The starting design was a nanobody, modeled against a four-helix bundle protein from Phycisphaerae.

Target: MAVIRTYRDLIAWQKGMKLSKAIYIATQSMPREEQFGLTSQMRRAAVSIPSNIAEGYALESKKAYLKHLRISRGSLAELQTQWELVTVELELIPFDRAILALLEEEDRILQGLIRAVRASRSKR

Starting nanobody: QVQLVESGGGLVQPGGSLRLSCAASGFIYLDIFMSWVRQAPGEGFEWVSSILLSFLVFDGDSAKGRFTTSRDDAKNTLYLQMSNLQPEDTGVYYCATGESPSDIGSFTSWGQGTQVTVSS

Co-folded model of the target and the binder:
Amino acid sequence: MAVIRTYRDLIAWQKGMKLSKAIYIATQSMPREEQFGLTSQMRRAAVSIPSNIAEGYALESKKAYLKHLRISRGSLAELQTQWELVTVELELIPFDRAILALLEEEDRILQGLIRAVRASRSKR
Amino acid sequence: QVQLVESGGGLVQPGGSLRLSCAASGFIYLDIFMSWVRQAPGEGFEWVSSILLSFLVFDGDSAKGRFTTSRDDAKNTLYLQMSNLQPEDTGVYYCATGESPSDIGSFTSWGQGTQVTVSS
Repeated sequence: MAVIRTYRDLIAWQKGMKLSKAIYIATQSMPREEQFGLTSQMRRAAVSIPSNIAEGYALESKKAYLKHLRISRGSLAELQTQWELVTVELELIPFDRAILALLEEEDRILQGLIRAVRASRSKR
Repeated sequence: QVQLVESGGGLVQPGGSLRLSCAASGFIYLDIFMSWVRQAPGEGFEWVSSILLSFLVFDGDSAKGRFTTSRDDAKNTLYLQMSNLQPEDTGVYYCATGESPSDIGSFTSWGQGTQVTVSS
């Protein structure tokens, strides 16, 4: 039985979507003053992660995939910085081990994929 | 959570060809590696090749120039086209999944293997 495959079949994308949802929920308790500041920035960085994974996959080339995985990793680093800033340094929202675990898992996945894709031979 | 079944092994003369198949039942994420591993009699495992998606291939030393790895995502099947087979290619060939291409210790799902025998 033939199965049509999409970026939805990527664990990196699924975990990025889960992380994005968790960030939206966690940032609901941010001070109103941050609505167009850190709240907006964190949500944008979070959404960028699965968005770039999907875009890189859809372009169907090693070069495009690697480029977009690197963009996702950059957005993840930005989000990790902002999460530490708002939970540890500024104490604007409570620390959350589940969100930290999601951040660390996505980081492992992206780093592993980037390393592997760089080393691969493209059939195209 | 995925079952892997290899097929296509057999007895072949030196210089011959075989095509191995690995049918997967269950869902395999596209960004999980599917790999071929072989084990000669009395020896340890040797990584043969891996594939990520349908077009990113990783070849071990034994595969370069002779073996072609492919994956049909629609059929959820991994293939190994072997050519110019030699007696040292004799062994059990396994299909496996994992989070890295060549790190056999990290592979999480394994088939039962298919025997390849190259003998005159």

Residues are numbered sequentially along each chain, without an antibody numbering scheme. The nanobody's CDR1 loop lay against target Arg5, Asp9, Leu10 and Ile11, while CDR2 reached target Tyr57 to Tyr65 and the C-terminal stretch from Ala116 to Lys123. This design was the first lead. All structures and effects on binding are computed estimates, untested by experiment.

## Mutant 1

In L30F/F33Q/S54K/L56Y, the nanobody gave up Leu30, which lay against target Arg5, Asp9 and Tyr57, and Leu56, nestled among target Lys62, Val117, Ser120 and Ser122. Its Phe33 had touched target Ala116, and Ser54 had grazed target Lys123. The combination was predicted to hurt binding badly. No reliable pose emerged, perhaps because aromatic rings crowded the leucine sites.

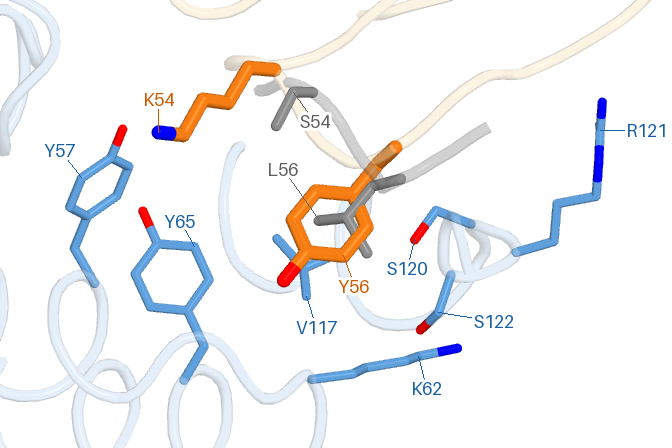
L56Y and S54K near target Lys62, Val117 and Ser120, with old side chains gray, new ones orange and target residues blue. Dashes in these pictures mark polar contacts in a single prediction; a bond that most other predictions lack is treated as absent in the text.

## Mutant 2

Y29P replaced a CDR1 tyrosine that touched target Ile11 and hydrogen-bonded to target Gln14. Predicted binding improved, making this the current lead. Proline kept only the Ile11 contact, while nanobody Asp73 and Glu99 gained salt bridges to target Arg5 and Arg108, respectively. Proline restricts the backbone and may have steadied the loop.

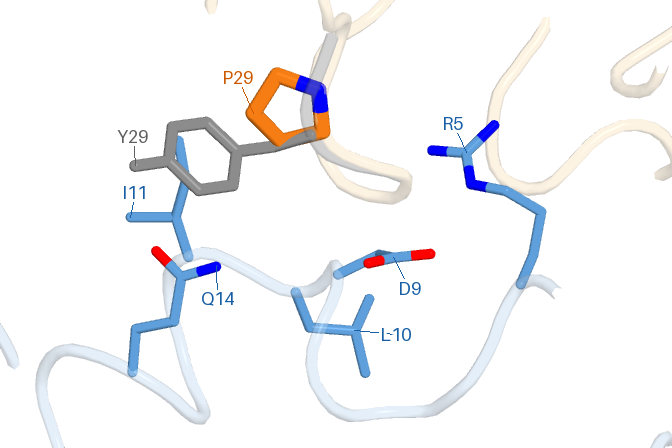
Y29P beside target Ile11 and Gln14.

## Mutant 3

I28F/L30F/F33Y/L53V changed Leu30 and Phe33 again, plus Ile28, whose backbone bonded to target Arg5, and Leu53, which rested on target Tyr57 and Tyr65. The computed verdict was strongly destabilizing. The complex could not be modeled convincingly, possibly because CDR1 became too bulky.

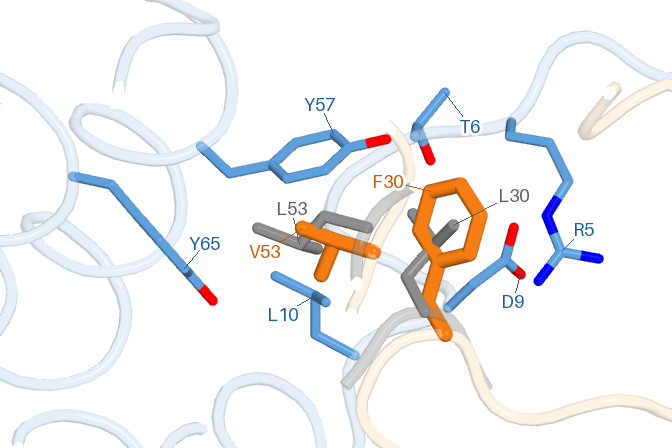
L30F and L53V near target Asp9, Tyr57 and Tyr65.

## Mutant 4

L30V/I32T/L52T/L56E altered both interface leucines from mutant 1, along with Ile32, against target Ile11, and Leu52, which brushed target Leu113 and Val117. It greatly harmed predicted binding and left the pose uncertain. Smaller or more polar side chains probably covered these nonpolar surfaces poorly.

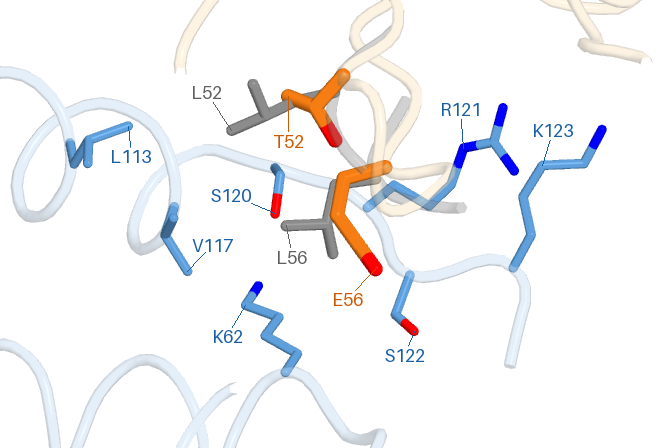
L56E and L52T, overlaid on the earlier pose, near target Lys62, Leu113 and Val117.

## Mutant 5

L30R/F55L/D59N changed Leu30, the Asp59 that paired with target Arg121, and Phe55, which touched target Ser61 and Arg124 and bonded to the target's Lys123 backbone. Modeled binding worsened sharply, with no dependable pose. Placing arginine near target Arg5 while neutralizing a salt bridge may have been electrostatically costly.

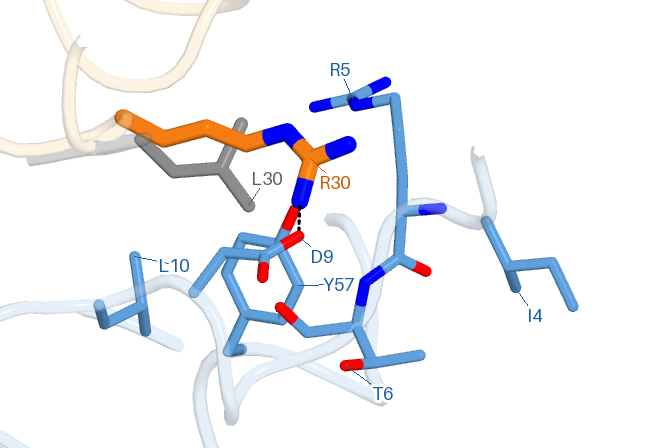
L30R near target Arg5, Asp9 and Tyr57.

## Mutant 6

D31I/I32V/F55D combined changes at Ile32 and Phe55 with one at Asp31, which sat against target Leu10, Ile11 and Leu113 and hydrogen-bonded to the backbone of target Ile11 and Ala12. The prediction was severe destabilization, and no clear binding mode remained. Isoleucine cannot accept those hydrogen bonds, a plausible contributor.

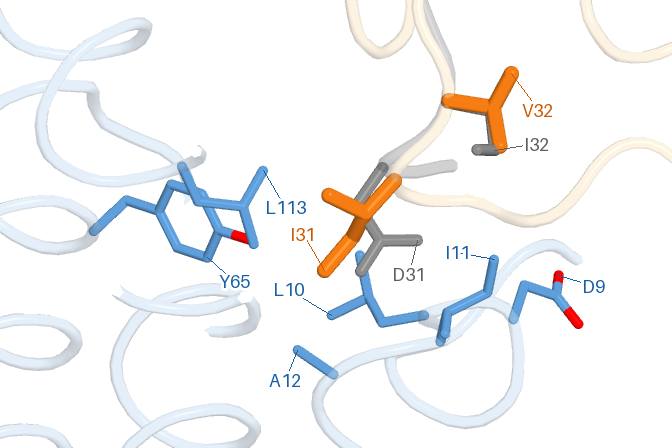
D31I and I32V, superimposed on the earlier pose, near target Leu10, Ile11 and Ala12.

## Mutant 7

P29S/V57Y/T108E replaced Pro29, on target Ile11; Val57, against target Arg121 and Lys123; and CDR3 Thr108, which had no stable contact. These mutations were expected to hurt binding greatly. The new residues kept the same contacts, but the nanobody's Asp73 salt bridge, Phe55 contact with target Arg124 and Thr69 bond to target Lys123 disappeared. Losing proline's stiffness may have contributed.

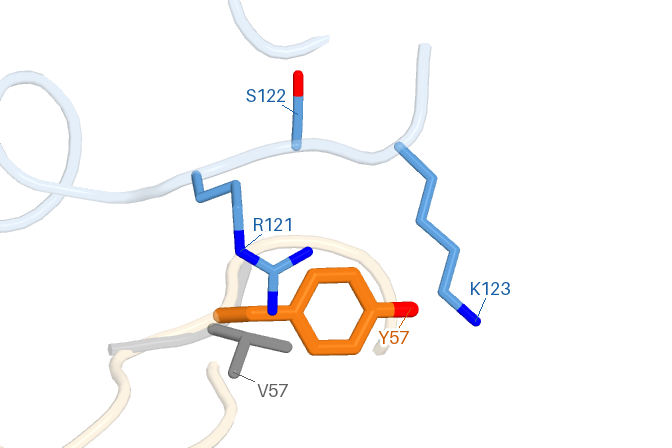
V57Y beside target Arg121 and Lys123.

## Mutant 8

I28S/D31G/L52V shortened Ile28, near target Arg5, the hydrogen-bonding Asp31 and the peripheral Leu52. Predicted binding deteriorated markedly, and the nanobody found no trustworthy placement. Glycine, like isoleucine earlier, lacked the carboxylate that probably anchored CDR1.

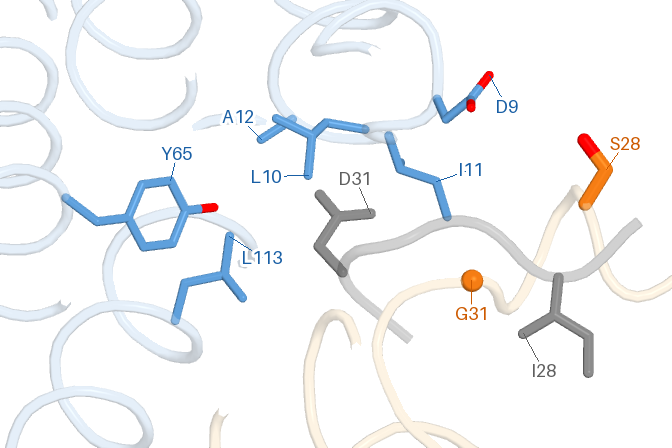
D31G and I28S, overlaid on the earlier pose, near target Leu10, Ile11 and Ala12.

## Mutant 9

F55N alone removed the ring that lay against target Ser61 and Arg124. The computed effect was destabilizing. Asparagine held no lasting contact, nanobody Leu56 left target Ser120, and nanobody Thr69 lost its bond to target Lys123. The ring apparently helped seat its neighbors too.

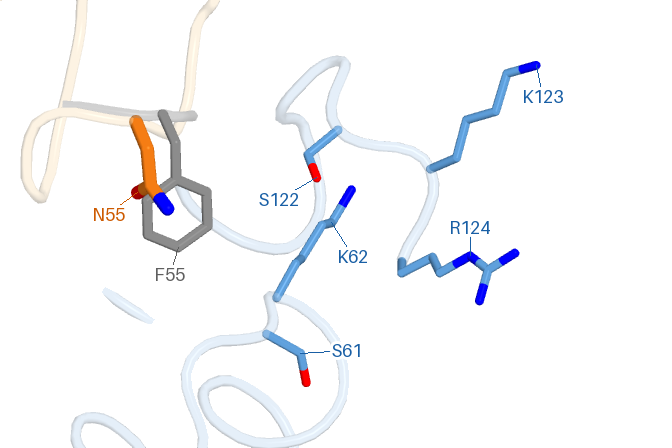
F55N near target Ser61, Lys123 and Arg124.

## Mutant 10

L30V/L56F/F58N/D59A altered Leu30, Leu56, the salt-bridging Asp59 and Phe58, which covered target Ala116, Ala119 and Ser120. It did heavy damage to predicted binding and yielded no credible pose. Asparagine was probably a poor cover for that alanine-rich helix face, although the other mutations could equally be responsible.

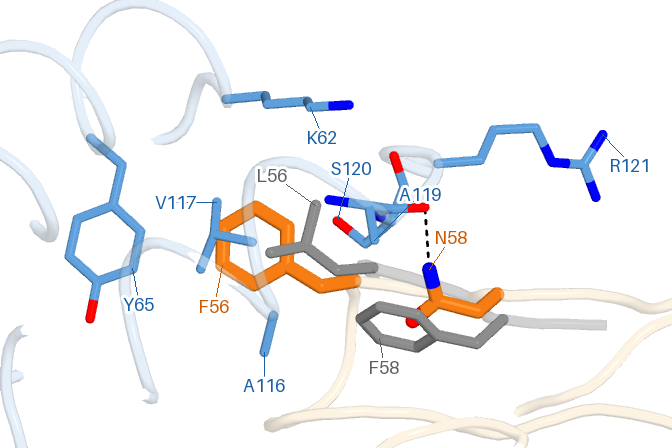
L56F and F58N near target Lys62, Ala116, Val117 and Ala119.

## Mutant 11

F27D/P29W/L30Y/V57A changed Phe27, which touched target Asp9, together with Pro29 and Leu30 nearby and Val57 beside target Arg121. Modeled binding became far worse, with the pose unresolved. Aspartate may have repelled target Asp9, and the large rings may have crowded CDR1.

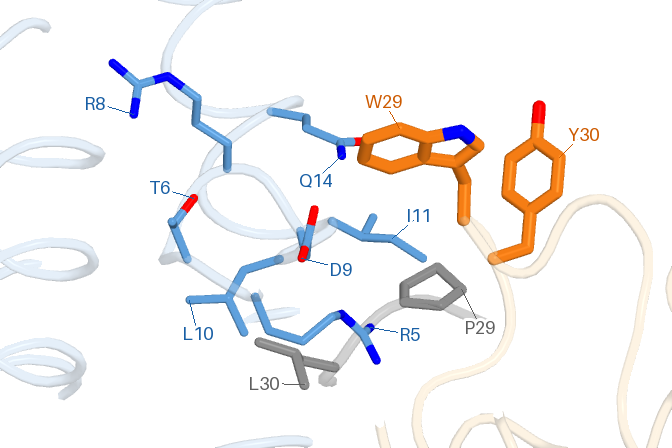
L30Y and P29W, superimposed on the earlier pose, near target Arg5, Asp9 and Ile11.

## Mutant 12

F33D/L56M/D59E replaced the nanobody's Phe33, Leu56 and Asp59, partners of target Ala116, Val117 and Arg121, respectively. The prediction was strongly destabilizing, and no convincing complex formed. Two mutations were conservative, so the new charge near target Ala116 was a suspect, though never tested alone.

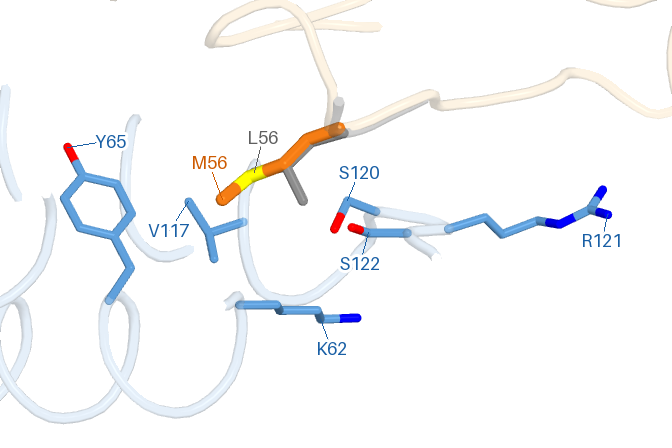
L56M among target Lys62, Val117 and Ser120.

## Mutant 13

F33P/S54K/V57F/E99S changed Phe33, on target Ala116; Ser54, by now without a steady partner; Val57, backbone-bonded to target Arg121; and Glu99, paired with target Arg108. It was predicted to help binding and became the current lead.

Phe57 kept the backbone bond and touched target Lys123, while the other new residues made no stable contacts. Nanobody Pro101 took over target Ala116, though Phe55 and Leu56 lost some contacts with the target's tail. The loops may have resettled, but the contacts did not clearly explain the gain.

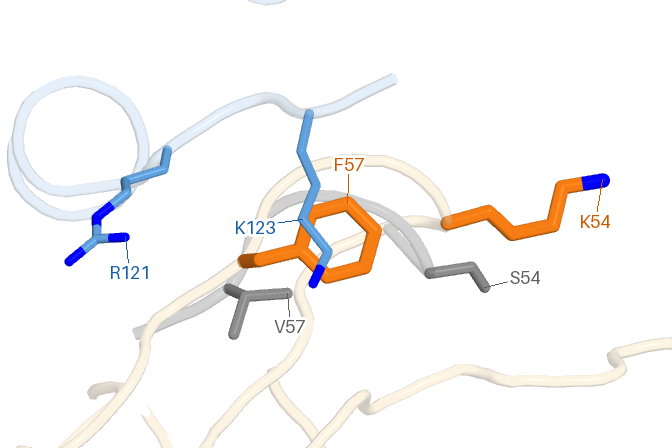
V57F and S54K with target Arg121 and Lys123.

## Mutant 14

I32L/L52T/F55I replaced Ile32, on target Ile11; Leu52, skimming the target's C-terminal helix; and Phe55, now against target Glu60 and Ser61. Expected binding fell steeply, and the pose was unreliable. As with F55N, losing the flat ring may have mattered.

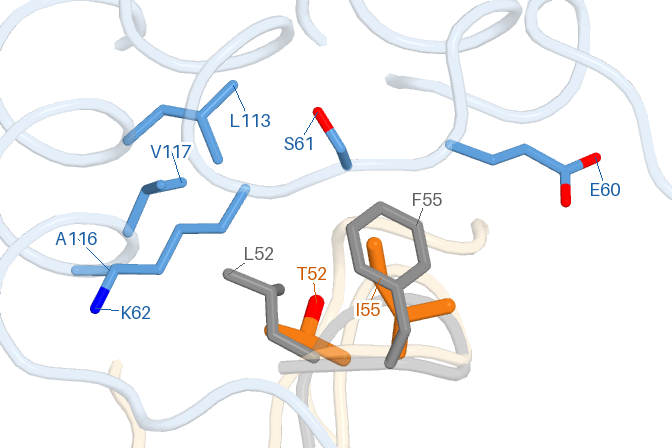
F55I and L52T near target Glu60, Ser61 and Leu113.

## Mutant 15

I28P/F55M/F57S/P101N changed Ile28 and Phe55 again, along with Phe57, against target Lys123, and Pro101, on target Ala116. The computed verdict was highly destabilizing, with no well-defined pose. Removing two rings and Pro101 probably sacrificed too much packing.

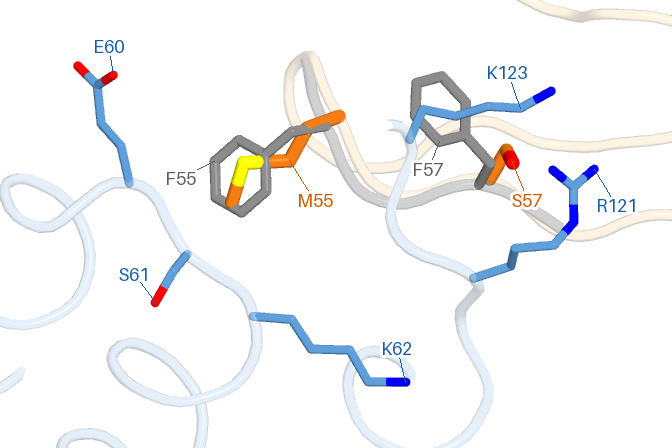
F55M and F57S near target Glu60, Ser61, Arg121 and Lys123.

## Mutant 16

L53G/G105S/S106A removed the leucine resting on target Tyr57 and Tyr65 and altered two CDR3 residues without steady contacts. It helped predicted binding and became the current lead. Gly53 only grazed target Tyr57, but nanobody Phe55 now reached both tyrosines, and Lys54 formed a salt bridge with target Glu60. Glycine plausibly made room for CDR2 to settle, although the CDR3 mutations may also have contributed.

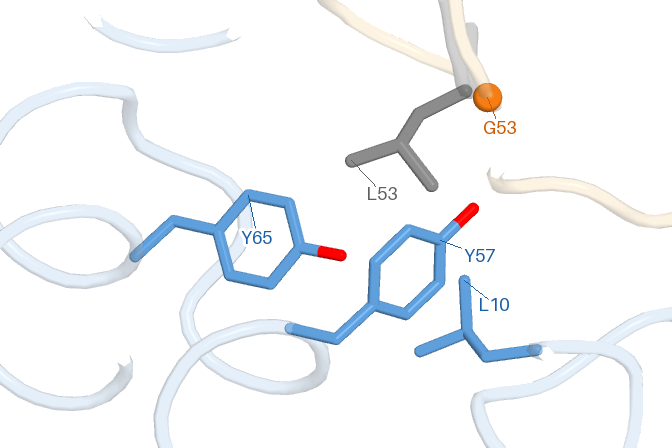
L53G beside target Tyr57 and Tyr65.

## Mutant 17

P29Y/K54S/F57I replaced Pro29, on target Ile11; Lys54, paired with target Glu60; and Phe57, against target Arg121 and Lys123. Predicted binding worsened. Tyr29 and Ile57 kept their predecessors' contacts, Ser54 made a backbone hydrogen bond to target Tyr57, and Phe55 regained its bond to target Lys123. These apparently did not offset losing the salt bridge, proline's rigidity and Pro101's contact with target Ala116.

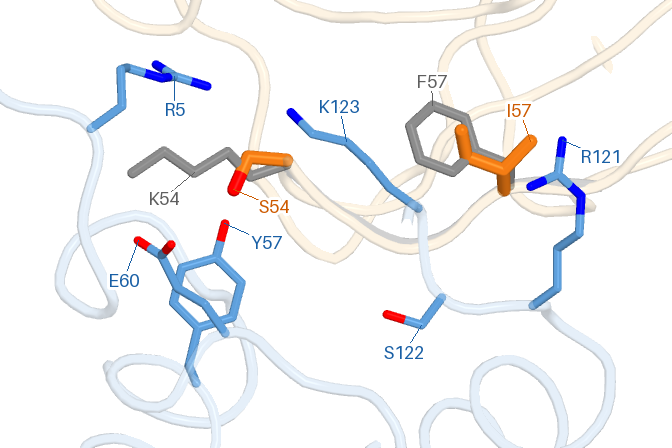
F57I and K54S near target Tyr57, Glu60, Arg121 and Lys123.

## What the predictions favor

Mutant 16 was the best design, carrying Y29P/F33P/L53G/S54K/V57F/E99S/G105S/S106A. Its interface was confidently modeled, and its predicted binding was far better than at the start.

Final nanobody: QVQLVESGGGLVQPGGSLRLSCAASGFIPLDIPMSWVRQAPGEGFEWVSSILGKFLFFDGDSAKGRFTTSRDDAKNTLYLQMSNLQPEDTGVYYCATGSSPSDISAFTSWGQGTQVTVSS

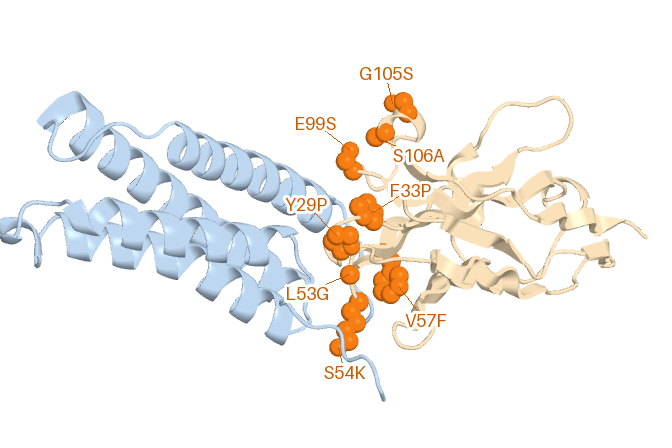
The final complex, with the target pale blue, the nanobody pale orange and side chains differing from the start as orange spheres.

In CDR1, the predictions favored a rigid Pro29 on target Ile11, a medium-sized hydrophobic Leu30 between target Arg5, Asp9 and Tyr57, and Asp31 accepting hydrogen bonds from the target backbone at Ile11 and Ala12.

In CDR2, they favored an aromatic Phe55 on the target tyrosines, with tiny Gly53 nearby, Leu56 against target Val117, and Phe58 over target Ala116 and Ala119. Position 57 supplied a backbone bond to target Arg121. Lys54 and Asp59 complemented the charges of target Glu60 and Arg121, respectively.

The models argued against resizing Leu30 or Leu56, removing the Asp31 carboxylate, losing the Phe55 ring, or making the packing residues polar. Most of these warnings came from combined mutations, and only F55N isolated a predicted loss to one position.